# Tuning an antibody against an SgcJ/EcaC family oxidoreductase

The target is an SgcJ/EcaC family oxidoreductase from Sphingomonadales. Its site combines strands bearing hydrophobic side chains, an aspartate-bearing helix and the loop that follows it.

Target sequence: MRMFSPCWAVIPAAIVFTSPCGAASTGEIASAKVRQAAAAMDAAWDRADPAAMAALFADEATIQAGPNSVLEGRAAIHAFFKRDFDTRPALLRHVSELRRVDMITPDLALVDKVVRIEQQDSEGRWEALRTFLNATIMKRVTGVWKVRAVRAHVIPN

Starting antibody Fv: VH: QVQLQQSGAEVKKPGESLKISCKGSGYTFTNFYIGWVRQMPGKGLEWMGIIDPDDSDTRYSPSFQGQVTISADKSISTAYMQWSSLKASDTAMYYCARHLFTKKKKKKKKSSGDYTIWGQGTMVTVSS VL: DIQMTQSPSTLSASVGDRVTITCRASQSFIVVVAWYQQKPGKAPKLLIYQNTKLASGVPSRFSGSESGTEFTLTISSLQPDDFATYYCQQLMKYPFTFGQGTKLEIK

Structure prediction before any mutation:
Amino acid sequence: MRMFSPCWAVIPAAIVFTSPCGAASTGEIASAKVRQAAAAMDAAWDRADPAAMAALFADEATIQAGPNSVLEGRAAIHAFFKRDFDTRPALLRHVSELRRVDMITPDLALVDKVVRIEQQDSEGRWEALRTFLNATIMKRVTGVWKVRAVRAHVIPN
Amino acid sequence: QVQLQQSGAEVKKPGESLKISCKGSGYTFTNFYIGWVRQMPGKGLEWMGIIDPDDSDTRYSPSFQGQVTISADKSISTAYMQWSSLKASDTAMYYCARHLFTKKKKKKKKSSGDYTIWGQGTMVTVSS
Amino acid sequence: DIQMTQSPSTLSASVGDRVTITCRASQSFIVVVAWYQQKPGKAPKLLIYQNTKLASGVPSRFSGSESGTEFTLTISSLQPDDFATYYCQQLMKYPFTFGQGTKLEIK
């Protein structure tokens, strides 16, 4: 079943002057920017760059994985990733698959994604060590999409 | 063919220094970490620390920080553990271990050996 | 630091029994566990790596599983050669802590 129809959108004349059939709607453009921002996390994580990781988050952002620990604020998030990257010797990669982007408002989105943390096996193949189902709130801050909240849940590989 | 060969058993007195060795063969020594594990007589396994033999970056368990020195000489594929002043409580079996997890992305080269390869152990006995 | 709490400390069983040994990680979002067998006077031998993968040459009666922060080594039908001490170790973050061990004894 098709998920998109490029010709269904009604485009207000005040917003778009060059709006041929097949042009992306305003909501589709915002959704694409949210997907791009969410995907940037894989790259920062794979580089083991705690400053780049922290920059993806809003000032007041929170991260929770499991029932007992919540990282609150960008400074805590930065410190966590700095410590995490300093204490993990193995080459890992962070692989995200976005399942859904739900635009709640023009400046607020709910993103559902599956994240695999992978390590190479003895033959050099990448295999999942841990798989998460993440609920992520994205917030537009001064024109830039930032992560506002992450809630991560372990699921079977 | 991957092997870690450790130096022989040692009998020492308190206050003496000691350096024991762990030589890797059958693989590219600088591509993998070497860890050290203590087992006191009749007790369990205790992780002591680890070294990257390529750049000598070394990490210690908090319980062993400042108690021992871990080092490596990559030119002879050998890692070391060293005490400046032995205590009777240092009496234990000491193992080295190589872990398969890699520091760099592998494309076509096979990893040699099992995920964890253990040396045969070095018994250190410290008594007056 | 990730603590590994291993249970039981001693397990008595007979040849042919199914036995289960458990390690619980004190925390962690991501944990990588190896299981080792050690016989008296010998170096530990790898059984399971990366939580569930069987090491080369290890009999298929050994298996590893995970659920949340719990990691399990199972021997489906105990053989005489399996009476030994078993350890788990987490290999994700320094320090690479061990469980305290489980001595598997003949009943």
């Amino acid at each position: 079943m098709r998920m998109f129809s490029p010709c269904w959108a009604v485009i207000p004349a005040a917003i778009v002057f060059t709006s041929p059939c097949g042009a992306a709607s305003t909501g589709e453009i915002a959704s694409a920017k949210v997907r791009q921002a969410a995907a940037a996390m894989d790259a920062a994580w794979d580089r083991a760059d705690p400053a780049a990781m922290a920059a993806l988050f809003a000032d007041e952002a929170t991260i929770q994985a499991g029932p007992n620990s919540v990282l609150e604020g960008r400074a805590a998030i930065h410190a966590f990733f700095k410590r995490d990257f300093d204490t993990r010797p193995a080459l890992l990669r962070h692989v995200s698959e976005l399942r859904r982007v739900d635009m709640i408002t023009p400046d607020l989105a709910l993103v559902d994604k599956v994240v695999r943390i992978e390590q190479q096996d003895s033959e050099g193949r990448w295999e999942a060590l841990r798989t998460f189902l993440n609920a992520t709130i994205m917030k537009r801050v001064t024109g830039v999409w930032k992560v506002r909240a992450v809630r991560a849940h372990v699921i079977p590989n | 063919q991957v092997q870690l060969q450790q130096s022989g058993a040692e009998v020492k007195k308190p206050g003496e220094s000691l350096k024991i060795s762990c030589k890797g063969s059958g693989y590219t020594f600088t591509n993998f970490y070497i860890g050290w594990v203590r087992q006191m007589p009749g007790k369990g396994l205790e992780w002591m620390g680890i070294i990257d033999p390529d750049d000598s970056d070394t990490r210690y368990s908090p319980s062993f920080q400042g108690q021992v020195t871990i080092s490596a000489d990559k030119s002879i594929s050998t890692a070391y553990m060293q005490w400046s002043s032995l205590k009777a409580s240092d009496t234990a079996m000491y193992y080295c271990a190589r872990h398969l997890f890699t520091k760099k992305k592998k494309k076509k080269k096979k990893s040699s050996g099992d995920y964890t390869i253990w040396g045969q152990g070095t018994m250190v006995t410290v008594s007056s | 630091d990730i603590q590994m709490t291993q249970s039981p400390s001693t397990l008595s069983a007979s040849v042919g029994d199914r036995v289960t040994i458990t390690c619980r990680a004190s925390q962690s979002f991501i944990v990588v566990v190896a299981w080792y067998q050690q016989k008296p006077g010998k170096a530990p031998k790898l059984l399971i790596y990366q939580n569930t993968k069987l090491a080369s040459g290890v009999p298929s009666r050994f298996s590893g599983s995970e659920s949340g922060t719990e990691f399990t080594l199972t021997i489906s039908s105990l053989q005489p050669d399996d009476f030994a001490t078993y350890y788990c170790q987490q290999l994700m973050k320094y320090p690479f802590t061990f469980g305290q061990g489980t001595k598997l004894e003949i009943k």

Numbering is sequential along each chain. Antibody residues are marked VH or VL, and unmarked residues belong to the target. All structures and outcomes here are computed, and none has been checked by experiment. Each candidate is made from the reference, the best design so far, and compared with it.

## Candidate 1

VL Phe29 rests on target Ala65 and Phe132, while VH Lys109 and VH Gly113 make no lasting contact. What does VH Lys109→Ser / VH Gly113→Asn / VL Phe29→Leu do?

Result: The combination is predicted to be harmless, and the reference stays. The leucine keeps both partners, adds Val154 and hydrogen-bonds through its backbone to Arg130, suggesting that a ring is dispensable here.

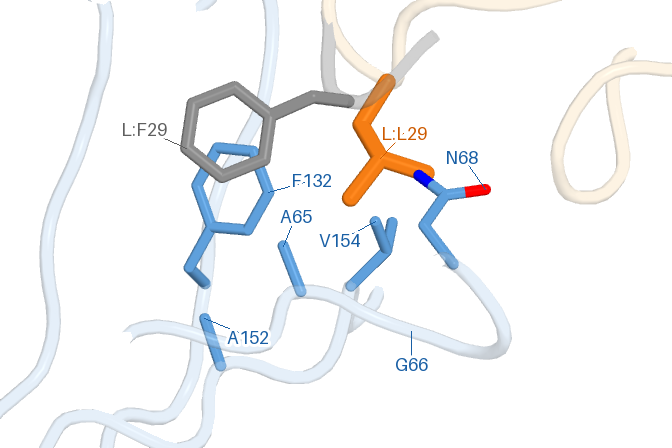
VL Phe29→Leu near Ala65, Phe132 and Val154, with the old side chain gray, the new one orange and target residues blue. Only one of the repeated predictions is pictured each time, with dashes for its possible hydrogen bonds; a bond that most other predictions lack is treated as absent in the text.

## Candidate 2

VL Tyr94 lies against target Thr87 and Pro89 and shares a backbone hydrogen bond with Thr87. How does VL Tyr94→Asn fare?

Result: It comes out far behind in the prediction and is dropped. No reliable pose emerges. Asparagine could offer the same backbone bond, so the missing ring is the likely cause.

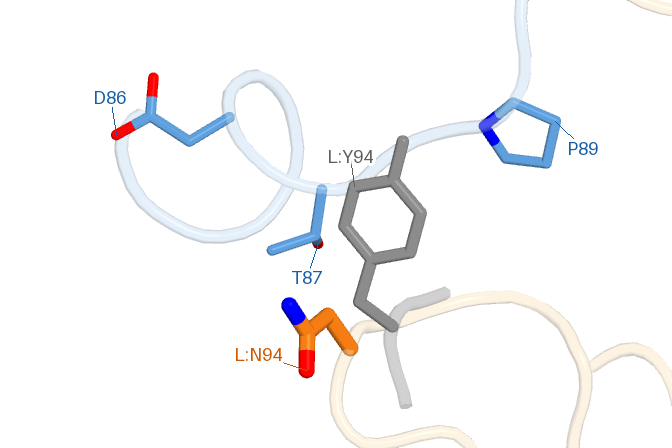
VL Tyr94→Asn beside target Asp86, Thr87 and Pro89.

## Candidate 3

VH Arg59 hydrogen-bonds to the target Asp86 backbone, VL Val32 touches Leu129, and VL Tyr94 covers Thr87 and Pro89. What follows from VH Arg59→Gln / VL Val32→Thr / VL Tyr94→Arg?

Result: The candidate underperforms badly in silico and is discarded. The antibody cannot be placed with confidence. Losing the ring may again matter, though either other mutation could contribute.

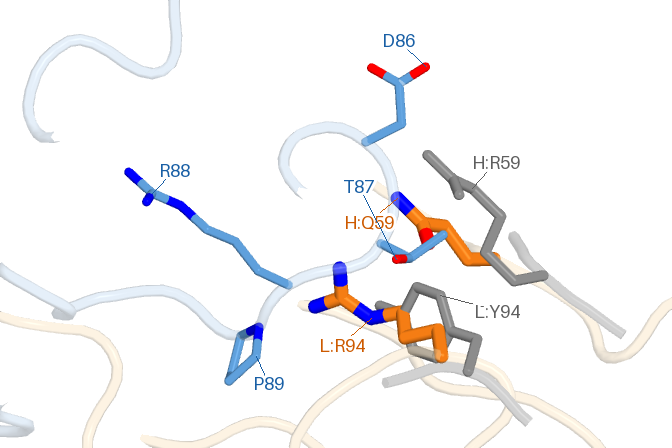
VL Tyr94→Arg / VH Arg59→Gln near target Asp86, Thr87 and Pro89.

## Candidate 4

VH Tyr33 and VL Tyr94 both touch target Pro89, and VL Ile30 meets Ile117, Arg130 and Phe132. What about VH Tyr33→Val / VL Ile30→Leu / VL Tyr94→Phe?

Result: The prediction is about level, so the reference stands. The valine loses Pro89 and the leucine loses Phe132, but phenylalanine preserves the contacts of VL Tyr94. That tyrosine's hydroxyl therefore seems unnecessary.

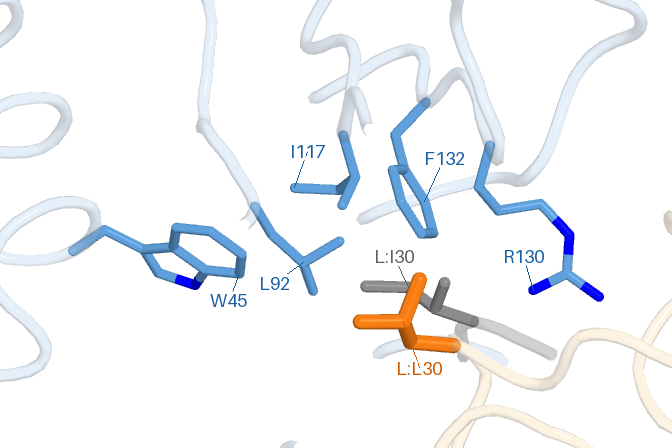
VL Ile30→Leu among target Ile117, Arg130 and Phe132.

## Candidate 5

VL Lys93 forms a salt bridge with target Asp84 and leans on Thr87, while VH Gly113 and VH Asp114 lack steady partners. How does VH Gly113→Asn / VH Asp114→Arg / VL Lys93→Asn compare?

Result: It comes out ahead in the prediction and becomes the reference. VL Asn93 hydrogen-bonds to Thr87 and to both the side chain and backbone of Asp84, while VH Arg114 only grazes Ser122. The pose shifts, bringing VL Phe29 onto Ile63 and VL Ser28 to Ser69. A short amide that both donates and accepts hydrogen bonds may suit this helix, although its effect is not isolated.

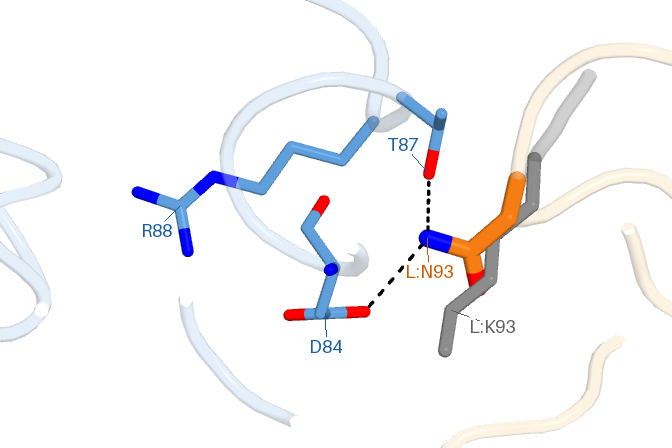
VL Lys93→Asn beside target Asp84, Thr87 and Arg88.

## Candidate 6

VH Lys109 still has no stable partner on the target. Does VH Lys109→Ser matter by itself?

Result: It is predicted to be harmless but brings no gain, and is not kept. Serine also stays free of the target, which probably explains the tie.

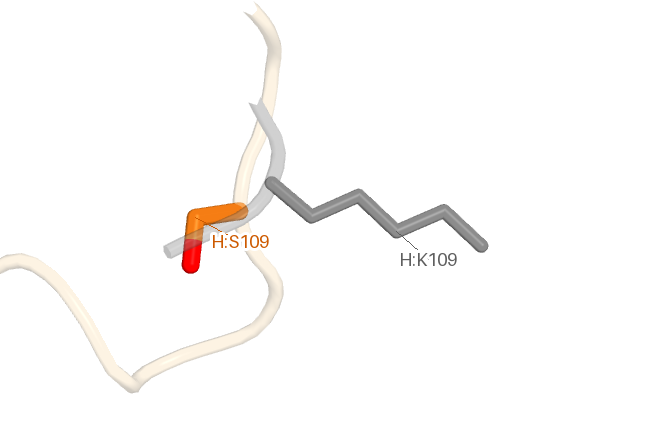
VH Lys109→Ser, with no target residue close enough to draw.

## Candidate 7

VL Lys53 initially paired with target Glu127 but has no persistent contact in the current reference. What does VL Lys53→Gln do?

Result: This mutation is expected to help and is carried forward. Glutamine finds no steady partner either, so the contacts do not explain the gain.

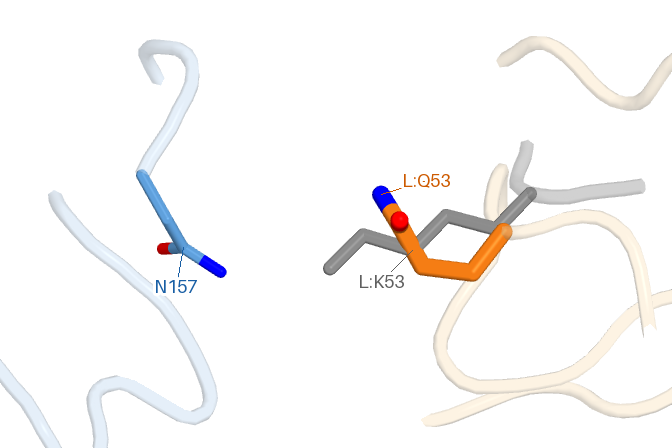
VL Lys53→Gln near target Asn157.

## Candidate 8

VL Phe29 now sits against target Ile63, Ala65, Ser69, Leu71 and Phe80, while VH Lys107 is unengaged. How does VH Lys107→Pro / VL Phe29→Pro fare?

Result: The pair underperforms in silico and is dropped. VL Pro29 retains only Ala65, and VH Pro107 just brushes Ser122. Proline is probably too short to cover the hydrophobic patch, and either proline could also distort its loop.

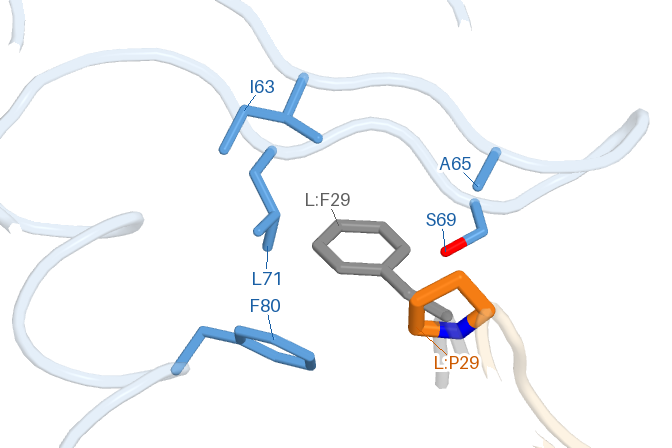
VL Phe29→Pro against target Ile63, Ala65, Leu71 and Phe80.

## Candidate 9

VH His99, VH Lys109 and VH Tyr115 lie in CDR-H3 without steadily touching the target. What comes of VH His99→Tyr / VH Lys109→Ser / VH Tyr115→Lys?

Result: This candidate outperforms the reference in silico and replaces it. In a shifted pose, the VH Ser109 backbone hydrogen-bonds to Ser122, and VH Arg114 and VL Gln50 both bond to Gln119. The serine alone was neutral earlier, so the other mutations, though still out of contact, may help reshape the loop.

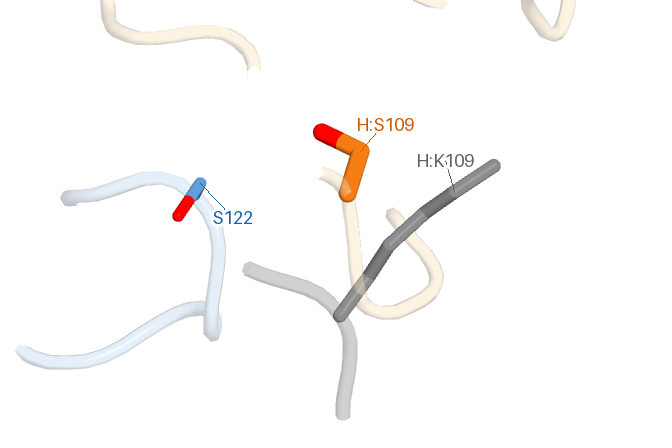
VH Lys109→Ser near target Ser122, with the old binder laid onto the new pose.

## Candidate 10

VL Ile30 contacts target Ile117 and Phe132, VH Leu100 rests on Pro89, and VH Tyr33 now has no partner. What is the effect of VH Tyr33→Phe / VH Leu100→Ile / VL Ile30→Ala?

Result: The set is expected to hurt and is not adopted. VH Ile100 still reaches Pro89, but VL Ala30 only skims Ile117, Arg130 and Phe132. Lost hydrophobic bulk against these strands is a plausible cause.

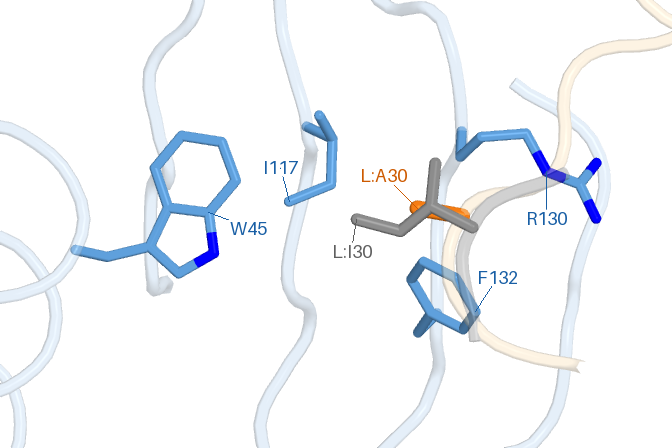
VL Ile30→Ala among target Ile117, Arg130 and Phe132.

## Candidate 11

VH Leu100 touches target Pro89, VH Ser109 bonds to Ser122, and VL Met92 lies on Leu92. How does VH Leu100→Gly / VH Ser109→Thr / VL Met92→Leu compare?

Result: It falls far behind in the prediction, leaving the reference in place. Both VH positions lose their contacts, and VL Leu92 makes only glancing ones. Several supports seem to weaken together, so no single mutation can be blamed.

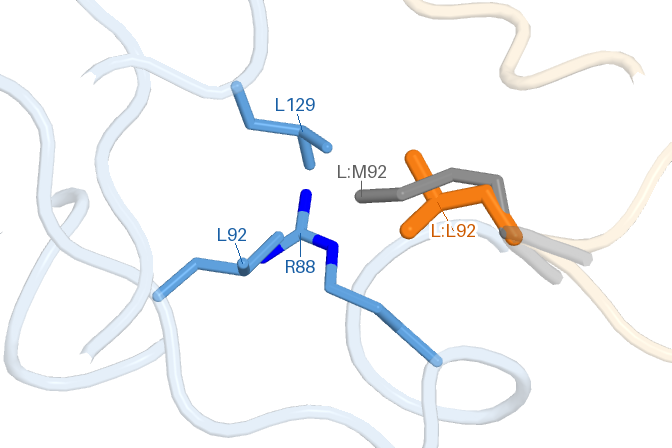
VL Met92→Leu near target Arg88, Leu92 and Leu129.

## Candidate 12

VH Lys108 lies against target Glu123, VL Asn51 grazes Arg130, and VL Asn93 bonds to Asp84 and Thr87. What happens with VH Lys108→Arg / VL Asn51→Gly / VL Asn93→Glu?

Result: The combination is predicted to be very harmful and is discarded. There is no dependable pose to inspect, but repulsion between the new glutamate and Asp84 is a reasonable guess.

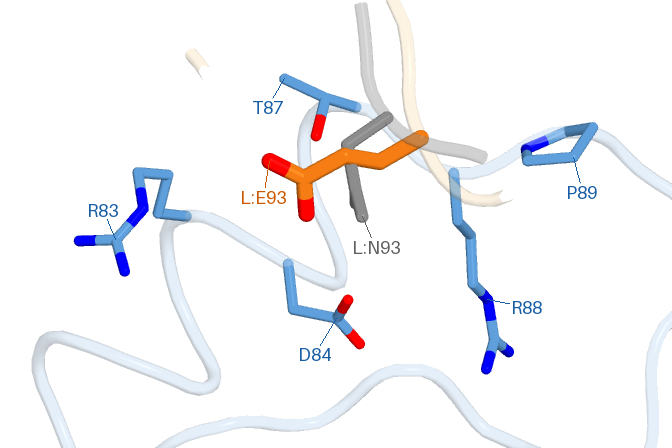
VL Asn93→Glu beside target Arg83, Asp84 and Thr87.

## Candidate 13

VH Lys103 brushes target Leu91, VH Lys108 meets Glu123, and VL Asn93 holds Asp84 and Thr87. What does VH Lys103→Thr / VH Lys108→Pro / VL Asn93→Lys do?

Result: It underperforms heavily in silico, and the reference stays. The lysine regains its salt bridge to Asp84 but lacks the Thr87 bond. The pose shifts, and VL contacts with Ile63 and Ser69 disappear. This fits a preference for asparagine, though the VH mutations may share the blame.

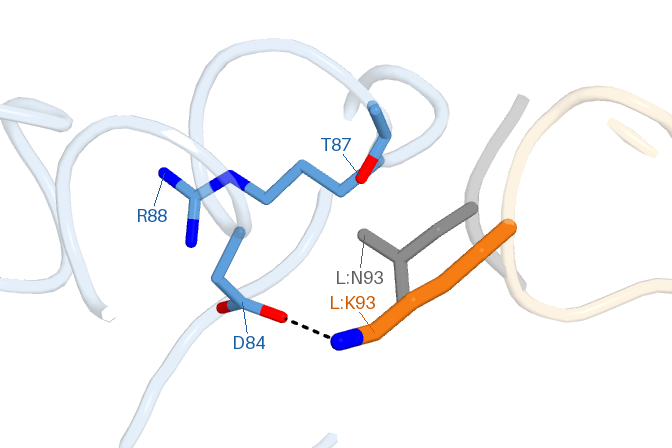
VL Asn93→Lys beside target Asp84, Thr87 and Arg88.

## Candidate 14

VL Phe29 covers target Ile63, Ala65, Ser69, Leu71 and Phe80, while VH Phe32 makes no regular contact. How does VH Phe32→His / VL Phe29→Leu fare?

Result: The pair is predicted to be helpful and joins the reference. Leucine gives up Ala65 and Ser69, keeps the rest and reaches Phe81. Its branched side chain may fit this patch better than the surface it met in candidate 1, before the pose moved. VH His32 has no steady contact but could contribute indirectly.

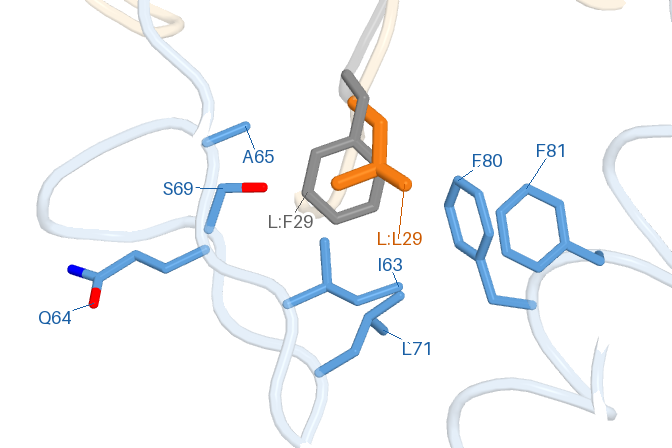
VL Phe29→Leu among target Ile63, Leu71, Phe80 and Phe81.

## Candidate 15

VL Leu29 nestles against target Ile63, Leu71, Phe80 and Phe81, the VL Val31 backbone bonds to Arg130, and VL Tyr94 holds Thr87. What follows from VL Leu29→Pro / VL Val31→Ala / VL Tyr94→Asn?

Result: These mutations are expected to hurt greatly and are dropped. Proline reaches only Ala65 and Phe80. The backbone bonds to Arg130 and Thr87 survive, but VL Asn94 does not pack against Thr87, so lost side-chain packing is the likely cost.

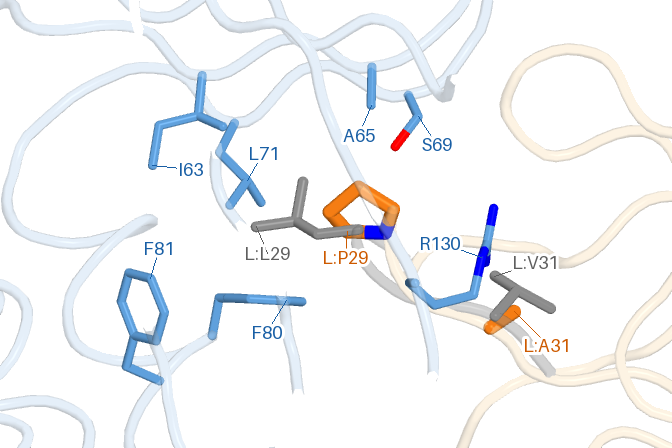
VL Leu29→Pro / VL Val31→Ala near target Ile63, Ala65, Phe80 and Arg130.

## The final design

Candidate 14 is the best overall and comes out far ahead of the start in the prediction. It carries VH Phe32→His / VH His99→Tyr / VH Lys109→Ser / VH Gly113→Asn / VH Asp114→Arg / VH Tyr115→Lys, together with VL Phe29→Leu / VL Lys53→Gln / VL Lys93→Asn.

Final sequences: VH: QVQLQQSGAEVKKPGESLKISCKGSGYTFTNHYIGWVRQMPGKGLEWMGIIDPDDSDTRYSPSFQGQVTISADKSISTAYMQWSSLKASDTAMYYCARYLFTKKKKKKSKSSNRKTIWGQGTMVTVSS VL: DIQMTQSPSTLSASVGDRVTITCRASQSLIVVVAWYQQKPGKAPKLLIYQNTQLASGVPSRFSGSESGTEFTLTISSLQPDDFATYYCQQLMNYPFTFGQGTKLEIK

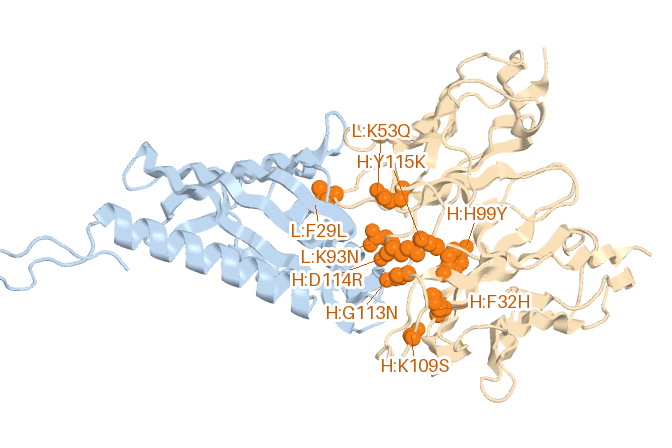
The final complex, with the target pale blue, the binder pale orange and side chains that differ from the start as orange spheres.

## What this target wants

The predictions favor substantial hydrophobic side chains in CDR-L1: VL Leu29 against target Ile63, Leu71, Phe80 and Phe81, and VL Ile30 against Ile117 and Phe132. In CDR-L3 they favor the neutral amide of VL Asn93 beside Asp84 and Thr87, and an aromatic ring at VL position 94, with VL Met92 retained against target Leu92.

In the favored CDR-H3, VH Leu100 covers Pro89, while VH Asn113 and VH Arg114 hydrogen-bond to Gln119. Glutamine is also preferred over lysine at VL position 53, despite lacking steady contacts.

The clearest thing to avoid is asparagine in place of the ring at VL position 94. On evidence from combined mutations, the predictions also disfavor proline at VL position 29, alanine at VL position 30, glycine at VH position 100, and either glutamate or lysine at VL position 93.